Engineer: The target is a KH type-2 domain-containing protein from Eucalyptus: MARKVVIDLMTEDNTRKAKARTIATSAATDVISTRYVGERGTMLEVIAERIEADTVVGKIRKEAKLRDAKLISVGDQN

The starting binder is an antibody Fv: VH: QVQLVQSGAEVKKPGASVKVSCKAFGYISEYSIIHWVRQAPGQGLEWVGWIIMGNGKTNYAQKFQGRVTMTRDTSISTAYMELSRLRSDDTAVYYCARQAEDDYSLAIWGQGTMVTVSS VL: DIQMTQSPSSVSASVGDRVTIACRASESIYSELNWYQQRPGKAPQLLIYAASSLQSGVPSRFSGSGSGTDFTLTINSLQPEDFATYYCQQVQINPSTFGGGTKLEIK

A model of the two together, with the target as the first chain:
Amino acid sequence: MARKVVIDLMTEDNTRKAKARTIATSAATDVISTRYVGERGTMLEVIAERIEADTVVGKIRKEAKLRDAKLISVGDQN
Amino acid sequence: QVQLVQSGAEVKKPGASVKVSCKAFGYISEYSIIHWVRQAPGQGLEWVGWIIMGNGKTNYAQKFQGRVTMTRDTSISTAYMELSRLRSDDTAVYYCARQAEDDYSLAIWGQGTMVTVSS
Amino acid sequence: DIQMTQSPSSVSASVGDRVTIACRASESIYSELNWYQQRPGKAPQLLIYAASSLQSGVPSRFSGSGSGTDFTLTINSLQPEDFATYYCQQVQINPSTFGGGTKLEIK
Repeated sequence: MARKVVIDLMTEDNTRKAKARTIATSAATDVISTRYVGERGTMLEVIAERIEADTVVGKIRKEAKLRDAKLISVGDQN
Repeated sequence: QVQLVQSGAEVKKPGASVKVSCKAFGYISEYSIIHWVRQAPGQGLEWVGWIIMGNGKTNYAQKFQGRVTMTRDTSISTAYMELSRLRSDDTAVYYCARQAEDDYSLAIWGQGTMVTVSS
Repeated sequence: DIQMTQSPSSVSASVGDRVTIACRASESIYSELNWYQQRPGKAPQLLIYAASSLQSGVPSRFSGSGSGTDFTLTINSLQPEDFATYYCQQVQINPSTFGGGTKLEIK
């Protein structure tokens, strides 16, 4: 049963967005997909078998230097 | 500084399988992602899939699902791609490429492995 | 799947010219687009990632622009070593897909 996590990166900086996406891919267990969503492309969607959303957001804040990144939603993927 | 060195050219008959290796020299982490991309003669680039070196998790293009298997041996920093039930339109150069550390680009490429499928 | 349409399929230009190559996605890919150069007989080499970020070691005469569905690669002051085929790649959605390529011939 896959989980869906959406994180608002709070940035339009393409380099930091790209870094955040690689962090999410590496940190989640059994990643199925990552993609950007939302009007400005600032939200990162992660679908994975297992994901610790707070841990991923924390890594993004620290390692991609996106201090304002915030968790928007966590749920099951239909 | 990472370099990717691939196994040599292969000639196969229809219905056979081929296994191409991609050995990494230099730093490779457990988080490194190795992609496979092919190019038929005179054609463009086609993505086949990727493998995460540390956990072996894979993601394949649907076109290849059921015929491709990607594996790795972390003790020798080597990724493998096996394609089964070969047919003539699988004739291509097969590249491995390492995804960049900080983005979703293919920054480092192997030299390519020609696989020819003919009677 | 996302289709990437690349144009023109070939272009002939002189040393010193400015050349632009276009890539269009069938749906928005935000800025998730890379550009590669492939010289004859060689593996592709990364030029640009995230639509506009220049890869380390790539000459500054190369630049990328665009977002959403429409993207361009620009080569200012074309050099003889720029003879190659150029590919765009979307990385927003698996399967990742490439444009059909643009062959640049120098006259």

How does it sit?

Analyst: It spans the target's helices and a neighbouring strand. With each chain numbered sequentially, VH Y104 in CDR-H3 lies against target R21 and T22 and hydrogen-bonds to T25 and T34. The backbones of VL V91 and Q92 hydrogen-bond to target R21, which also forms a salt bridge with VL E32. VL Y30 covers the target's strand and loop from Y36 to G41. These structures and all the binding changes are computed predictions, not observations.

Engineer: What does VL S31D do?

Analyst: This CDR-L1 serine hydrogen-bonds to target N14. The change is predicted to be neutral and is not kept. Aspartate preserves the bond, suggesting that either small polar residue serves, although contacts elsewhere rearrange.

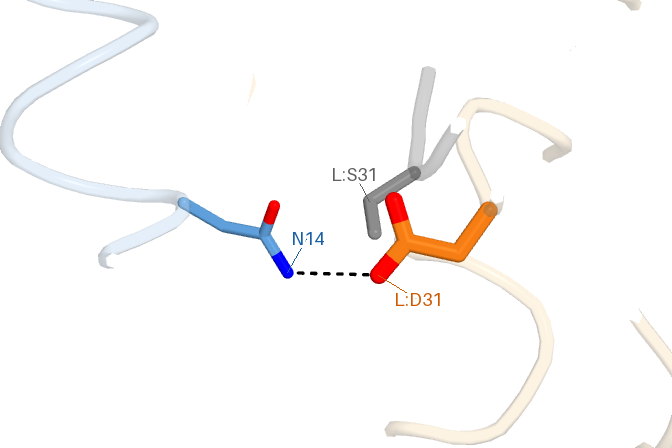
VL S31D beside target N14, with the old side chain gray, the new one orange and target residues blue. Each close-up shows one of several predicted models, with close polar atoms joined by dashes; some don't hold up in repeat predictions, and the text doesn't count them.

Engineer: And VL Y30G, next door?

Analyst: The tyrosine rests on target Y36, V37, R40 and G41 and hydrogen-bonds to the backbone of G38. The variant is a poorer predicted binder, so tyrosine stays. Glycine makes no lasting contact and the pose shifts, probably because the side chain helps hold this end of the interface in place.

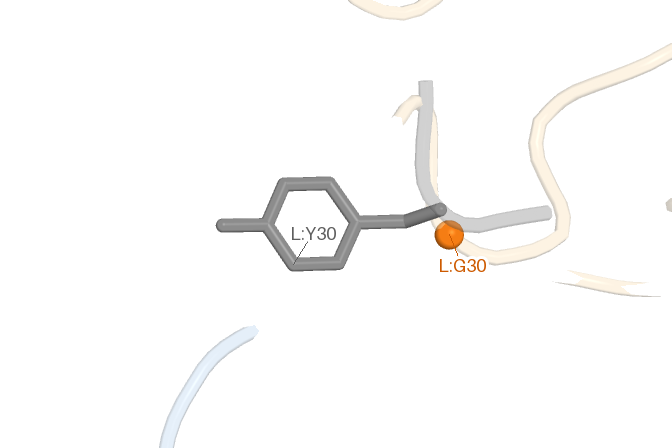
VL Y30G, with the old binder laid onto the new pose and no target residue near enough to draw.

Engineer: How about VH D103S in CDR-H3?

Analyst: The aspartate only grazes target A18 and T22. The variant scores above the start and becomes the best design so far. Serine touches the same helix residues just as lightly, so contacts do not explain the gain. It may avoid the cost of partly burying an unpaired charge.

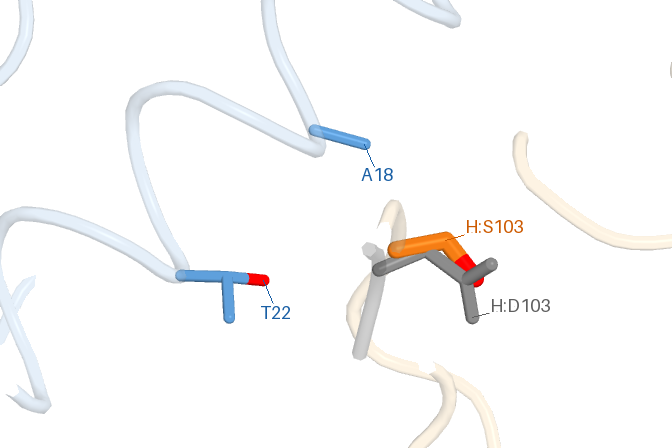
VH D103S beside target A18 and T22.

Engineer: With that carried forward, what does VL Y49L do?

Analyst: This framework tyrosine brushes target T15. Affinity is expected to stay about the same, and the change is dropped. Leucine has no steady contact with the target, which suggests the original touch contributes little.

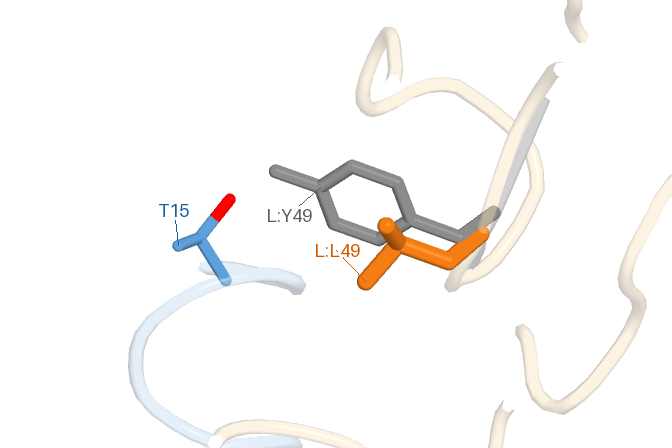
VL Y49L near target T15.

Engineer: What happens with VH Y104F + VL Q92L?

Analyst: VH Y104 now lies against target R21 and T25, hydrogen-bonding to T25 and T34. VL Q92 leans on target R35 and hydrogen-bonds to the Y36 backbone, besides its own backbone bond to R21. The pair scores far below the best design so far and is discarded. No reliable pose emerges, so new contacts cannot be read. Both changes remove hydrogen-bonding groups, a plausible cause, but neither can be blamed alone.

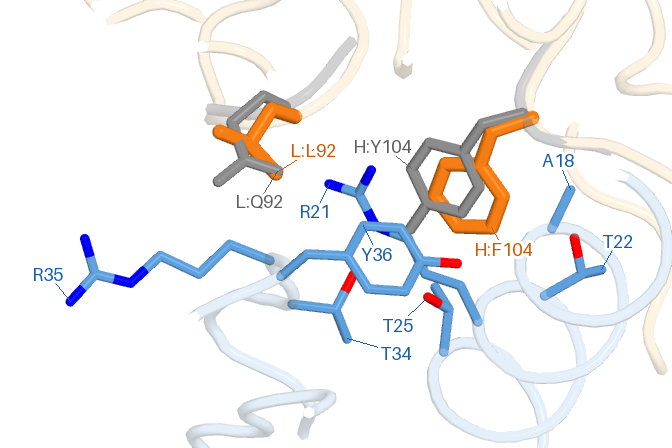
VH Y104F + VL Q92L laid onto the earlier pose, among target residues including R21, T25, T34, R35 and Y36.

Engineer: And VL A50T + VL I93D?

Analyst: VL A50 in CDR-L2 sits against target N14, while VL I93 in CDR-L3 has no stable contact. Together the changes are predicted to be beneficial, and both are kept. Threonine stays on N14, and aspartate lightly touches target R21, S33, T34 and R35. A negative charge near these arginines may help, though the credit cannot be divided.

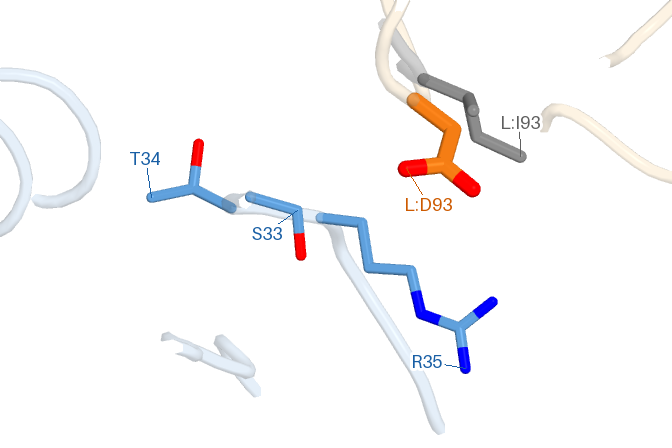
VL I93D beside target S33, T34 and R35.

Engineer: What about VH Y104W?

Analyst: In the best design so far, the tyrosine's only steady contact is target R21. Tryptophan is expected to enhance affinity and is carried forward. It spreads across target A18, R21, T22 and T25 and hydrogen-bonds to T22, while VH W50 gains contact with target V31. The larger ring probably covers this helix face better while still offering a hydrogen-bond donor.

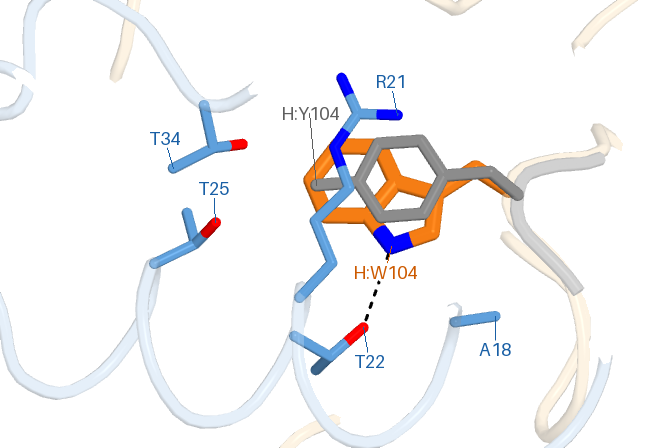
VH Y104W among target A18, R21, T22, T25 and T34.

Engineer: How does VH Y31I fare in CDR-H1?

Analyst: The tyrosine contacts target T22, I23, S26 and E63, with a hydrogen bond to E63. The variant scores about level with the best design so far and is set aside. Isoleucine merely skims T22 and S26. A new salt bridge between VH D102 and target K19 may compensate, or the ring may add little.

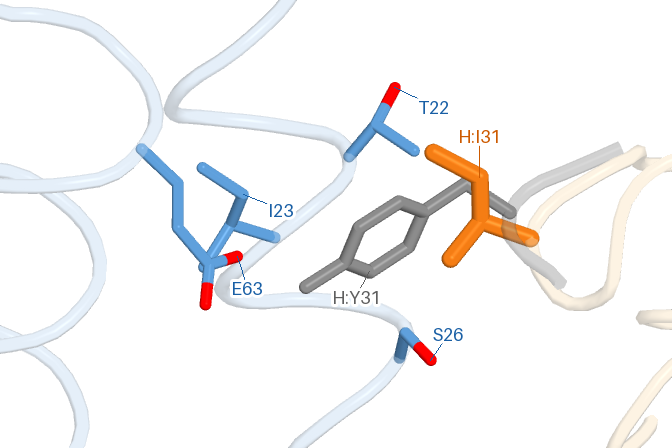
VH Y31I near target T22, I23, S26 and E63.

Engineer: And VH I52Y + VH N59L in CDR-H2?

Analyst: The isoleucine rests on target T25 and S26, and the asparagine hydrogen-bonds to the backbone of target V31 and I32. The pair is predicted to be neutral, so neither is adopted. Tyrosine meets target T22, T25 and S26 and bonds to the backbone of T22 and S26, while leucine simply lies against I32. Bonds gained on the helix may offset those lost nearby.

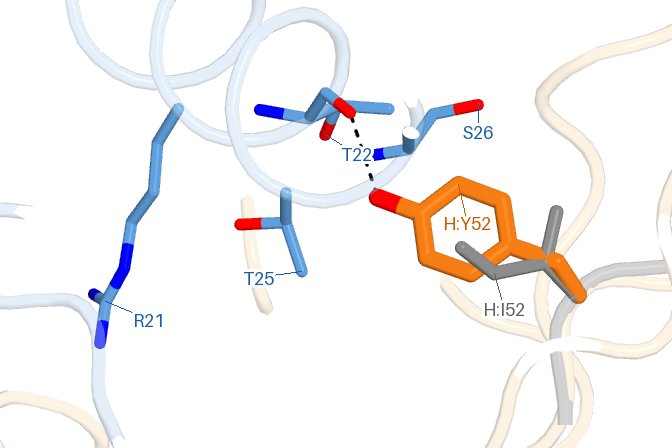
VH I52Y beside target R21, T22, T25 and S26.

Engineer: What does VL T50S do?

Analyst: Threonine sits against target N14. The variant is an equally good predicted binder, or nearly so, and threonine stays. Serine keeps that contact, and VL E32 regains its salt bridge with target R21. The methyl group appears dispensable.

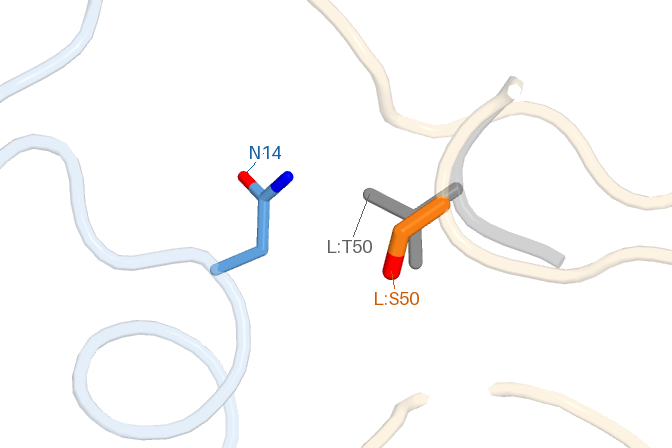
VL T50S beside target N14.

Engineer: And VH D102S?

Analyst: This CDR-H3 aspartate leans on target T15. The change is expected to leave affinity much as it is and is not kept. Serine makes the same contact, so the charge seems unnecessary, yet removing it brings no gain like that at VH 103.

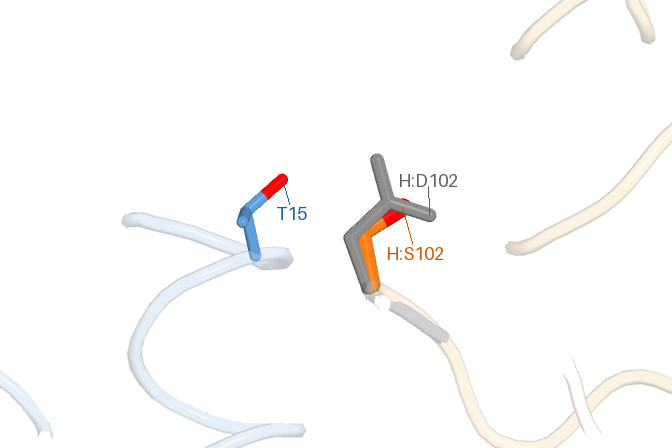
VH D102S beside target T15.

Engineer: How about VH Y31F?

Analyst: The tyrosine again touches target T22, I23 and S26 and bonds to E63. The variant scores neither clearly above nor below the best design so far, which stands. Phenylalanine retains only T22 and S26. Taken with the isoleucine variant, this suggests the bond to E63 is optional.

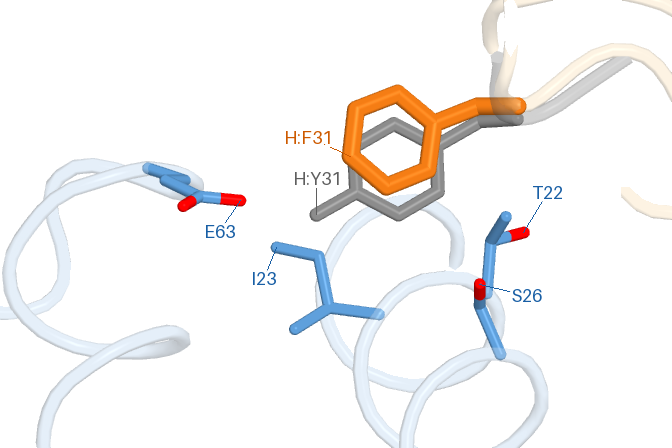
VH Y31F near target T22, I23, S26 and E63.

Engineer: What happens with VH I33Y?

Analyst: This CDR-H1 isoleucine only just reaches target T22. The change is predicted to be neutral and is left out. Tyrosine settles against target T22 and T25 and hydrogen-bonds to the backbone of T22 and S26. However, VH I52 loses contact with target T25, so the ring may be partly replacing a neighbour's contribution.

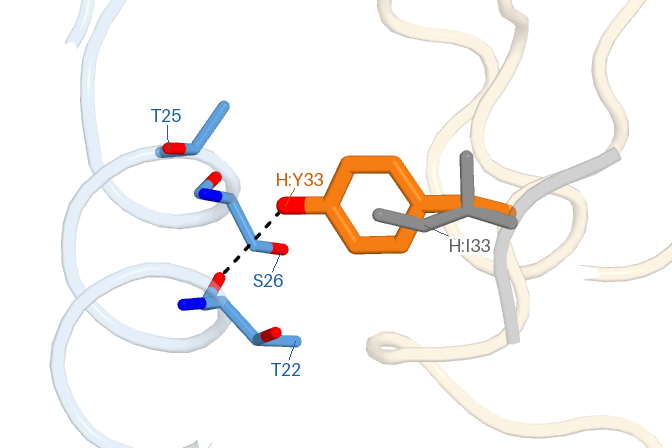
VH I33Y beside target T22, T25 and S26.

Engineer: And VL Y30L?

Analyst: The tyrosine still covers target Y36, V37, R40 and G41 and bonds to the G38 backbone. Leucine scores about the same and is not adopted. It touches only Y36, and a salt bridge between VL D93 and target R35 disappears. Since glycine is predicted to be deleterious here, bulk against Y36 may matter more than reaching the loop.

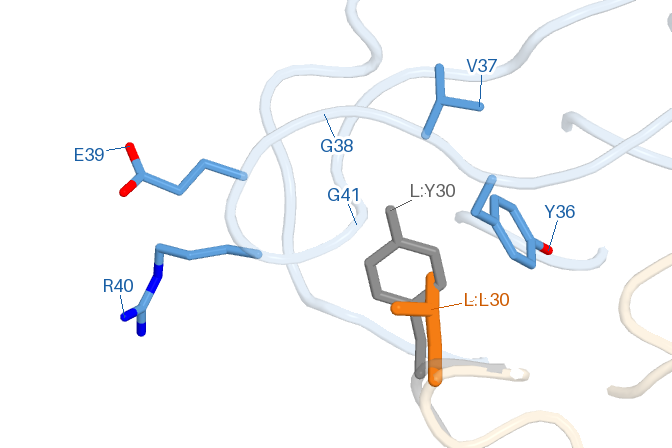
VL Y30L beside the target stretch from Y36 to G41.

Engineer: What does VL N94L do?

Analyst: This CDR-L3 asparagine hydrogen-bonds to the backbone of target I32. Predicted binding is about unchanged, so asparagine stays. Leucine rests on target V31 instead, perhaps trading a polar contact for a comparable nonpolar one. VL D93 swaps its salt bridge with target R35 for a hydrogen bond to S33, and VL E32 pairs with target R21.

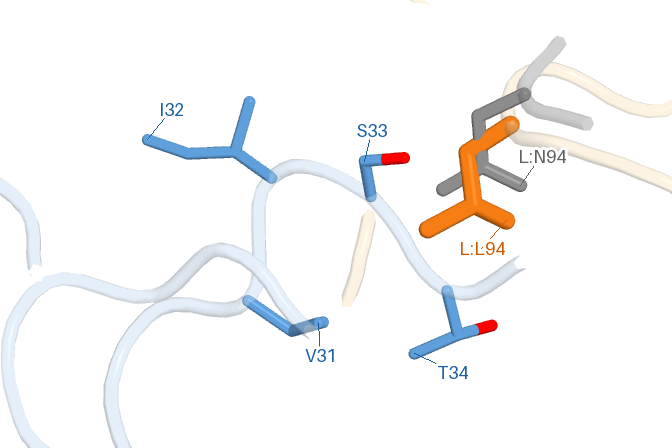
VL N94L near target V31, I32, S33 and T34.

Engineer: Which design is best overall?

Analyst: The one carrying VH D103S + VH Y104W + VL A50T + VL I93D. It is a far better predicted binder than the start, with a confidently modelled interface. Its sequence is: VH: QVQLVQSGAEVKKPGASVKVSCKAFGYISEYSIIHWVRQAPGQGLEWVGWIIMGNGKTNYAQKFQGRVTMTRDTSISTAYMELSRLRSDDTAVYYCARQAEDSWSLAIWGQGTMVTVSS VL: DIQMTQSPSSVSASVGDRVTIACRASESIYSELNWYQQRPGKAPQLLIYTASSLQSGVPSRFSGSGSGTDFTLTINSLQPEDFATYYCQQVQDNPSTFGGGTKLEIK

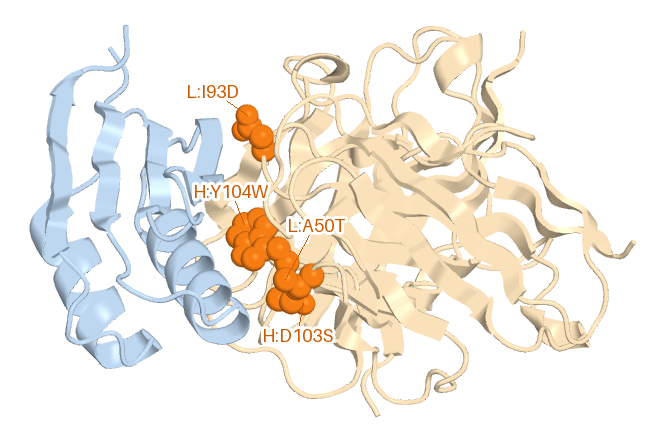
The final complex, with the target pale blue, the binder pale orange and side chains that differ from the start as orange spheres.

Engineer: So what does this target want from a binder?

Analyst: On the target helix from A18 to T25, the predictions favor tryptophan at VH 104, a broad ring that can donate a hydrogen bond, with serine preferred to aspartate at VH 103. Against target Y36 they favor a substantial side chain at VL 30, either tyrosine or leucine. In CDR-L3, the backbones of VL V91 and Q92 hold target R21, and VL D93 pairs with target R35. That aspartate is favored jointly with threonine at VL 50, where serine also serves.

The predictions argue against glycine at VL 30 and against removing the polar groups of VH 104 and VL 92 together. VH 31, VH 102, VL 31, VL 49 and VL 94 tolerate the alternatives tried, and extra contacts from tyrosine at VH 33 bring no predicted gain.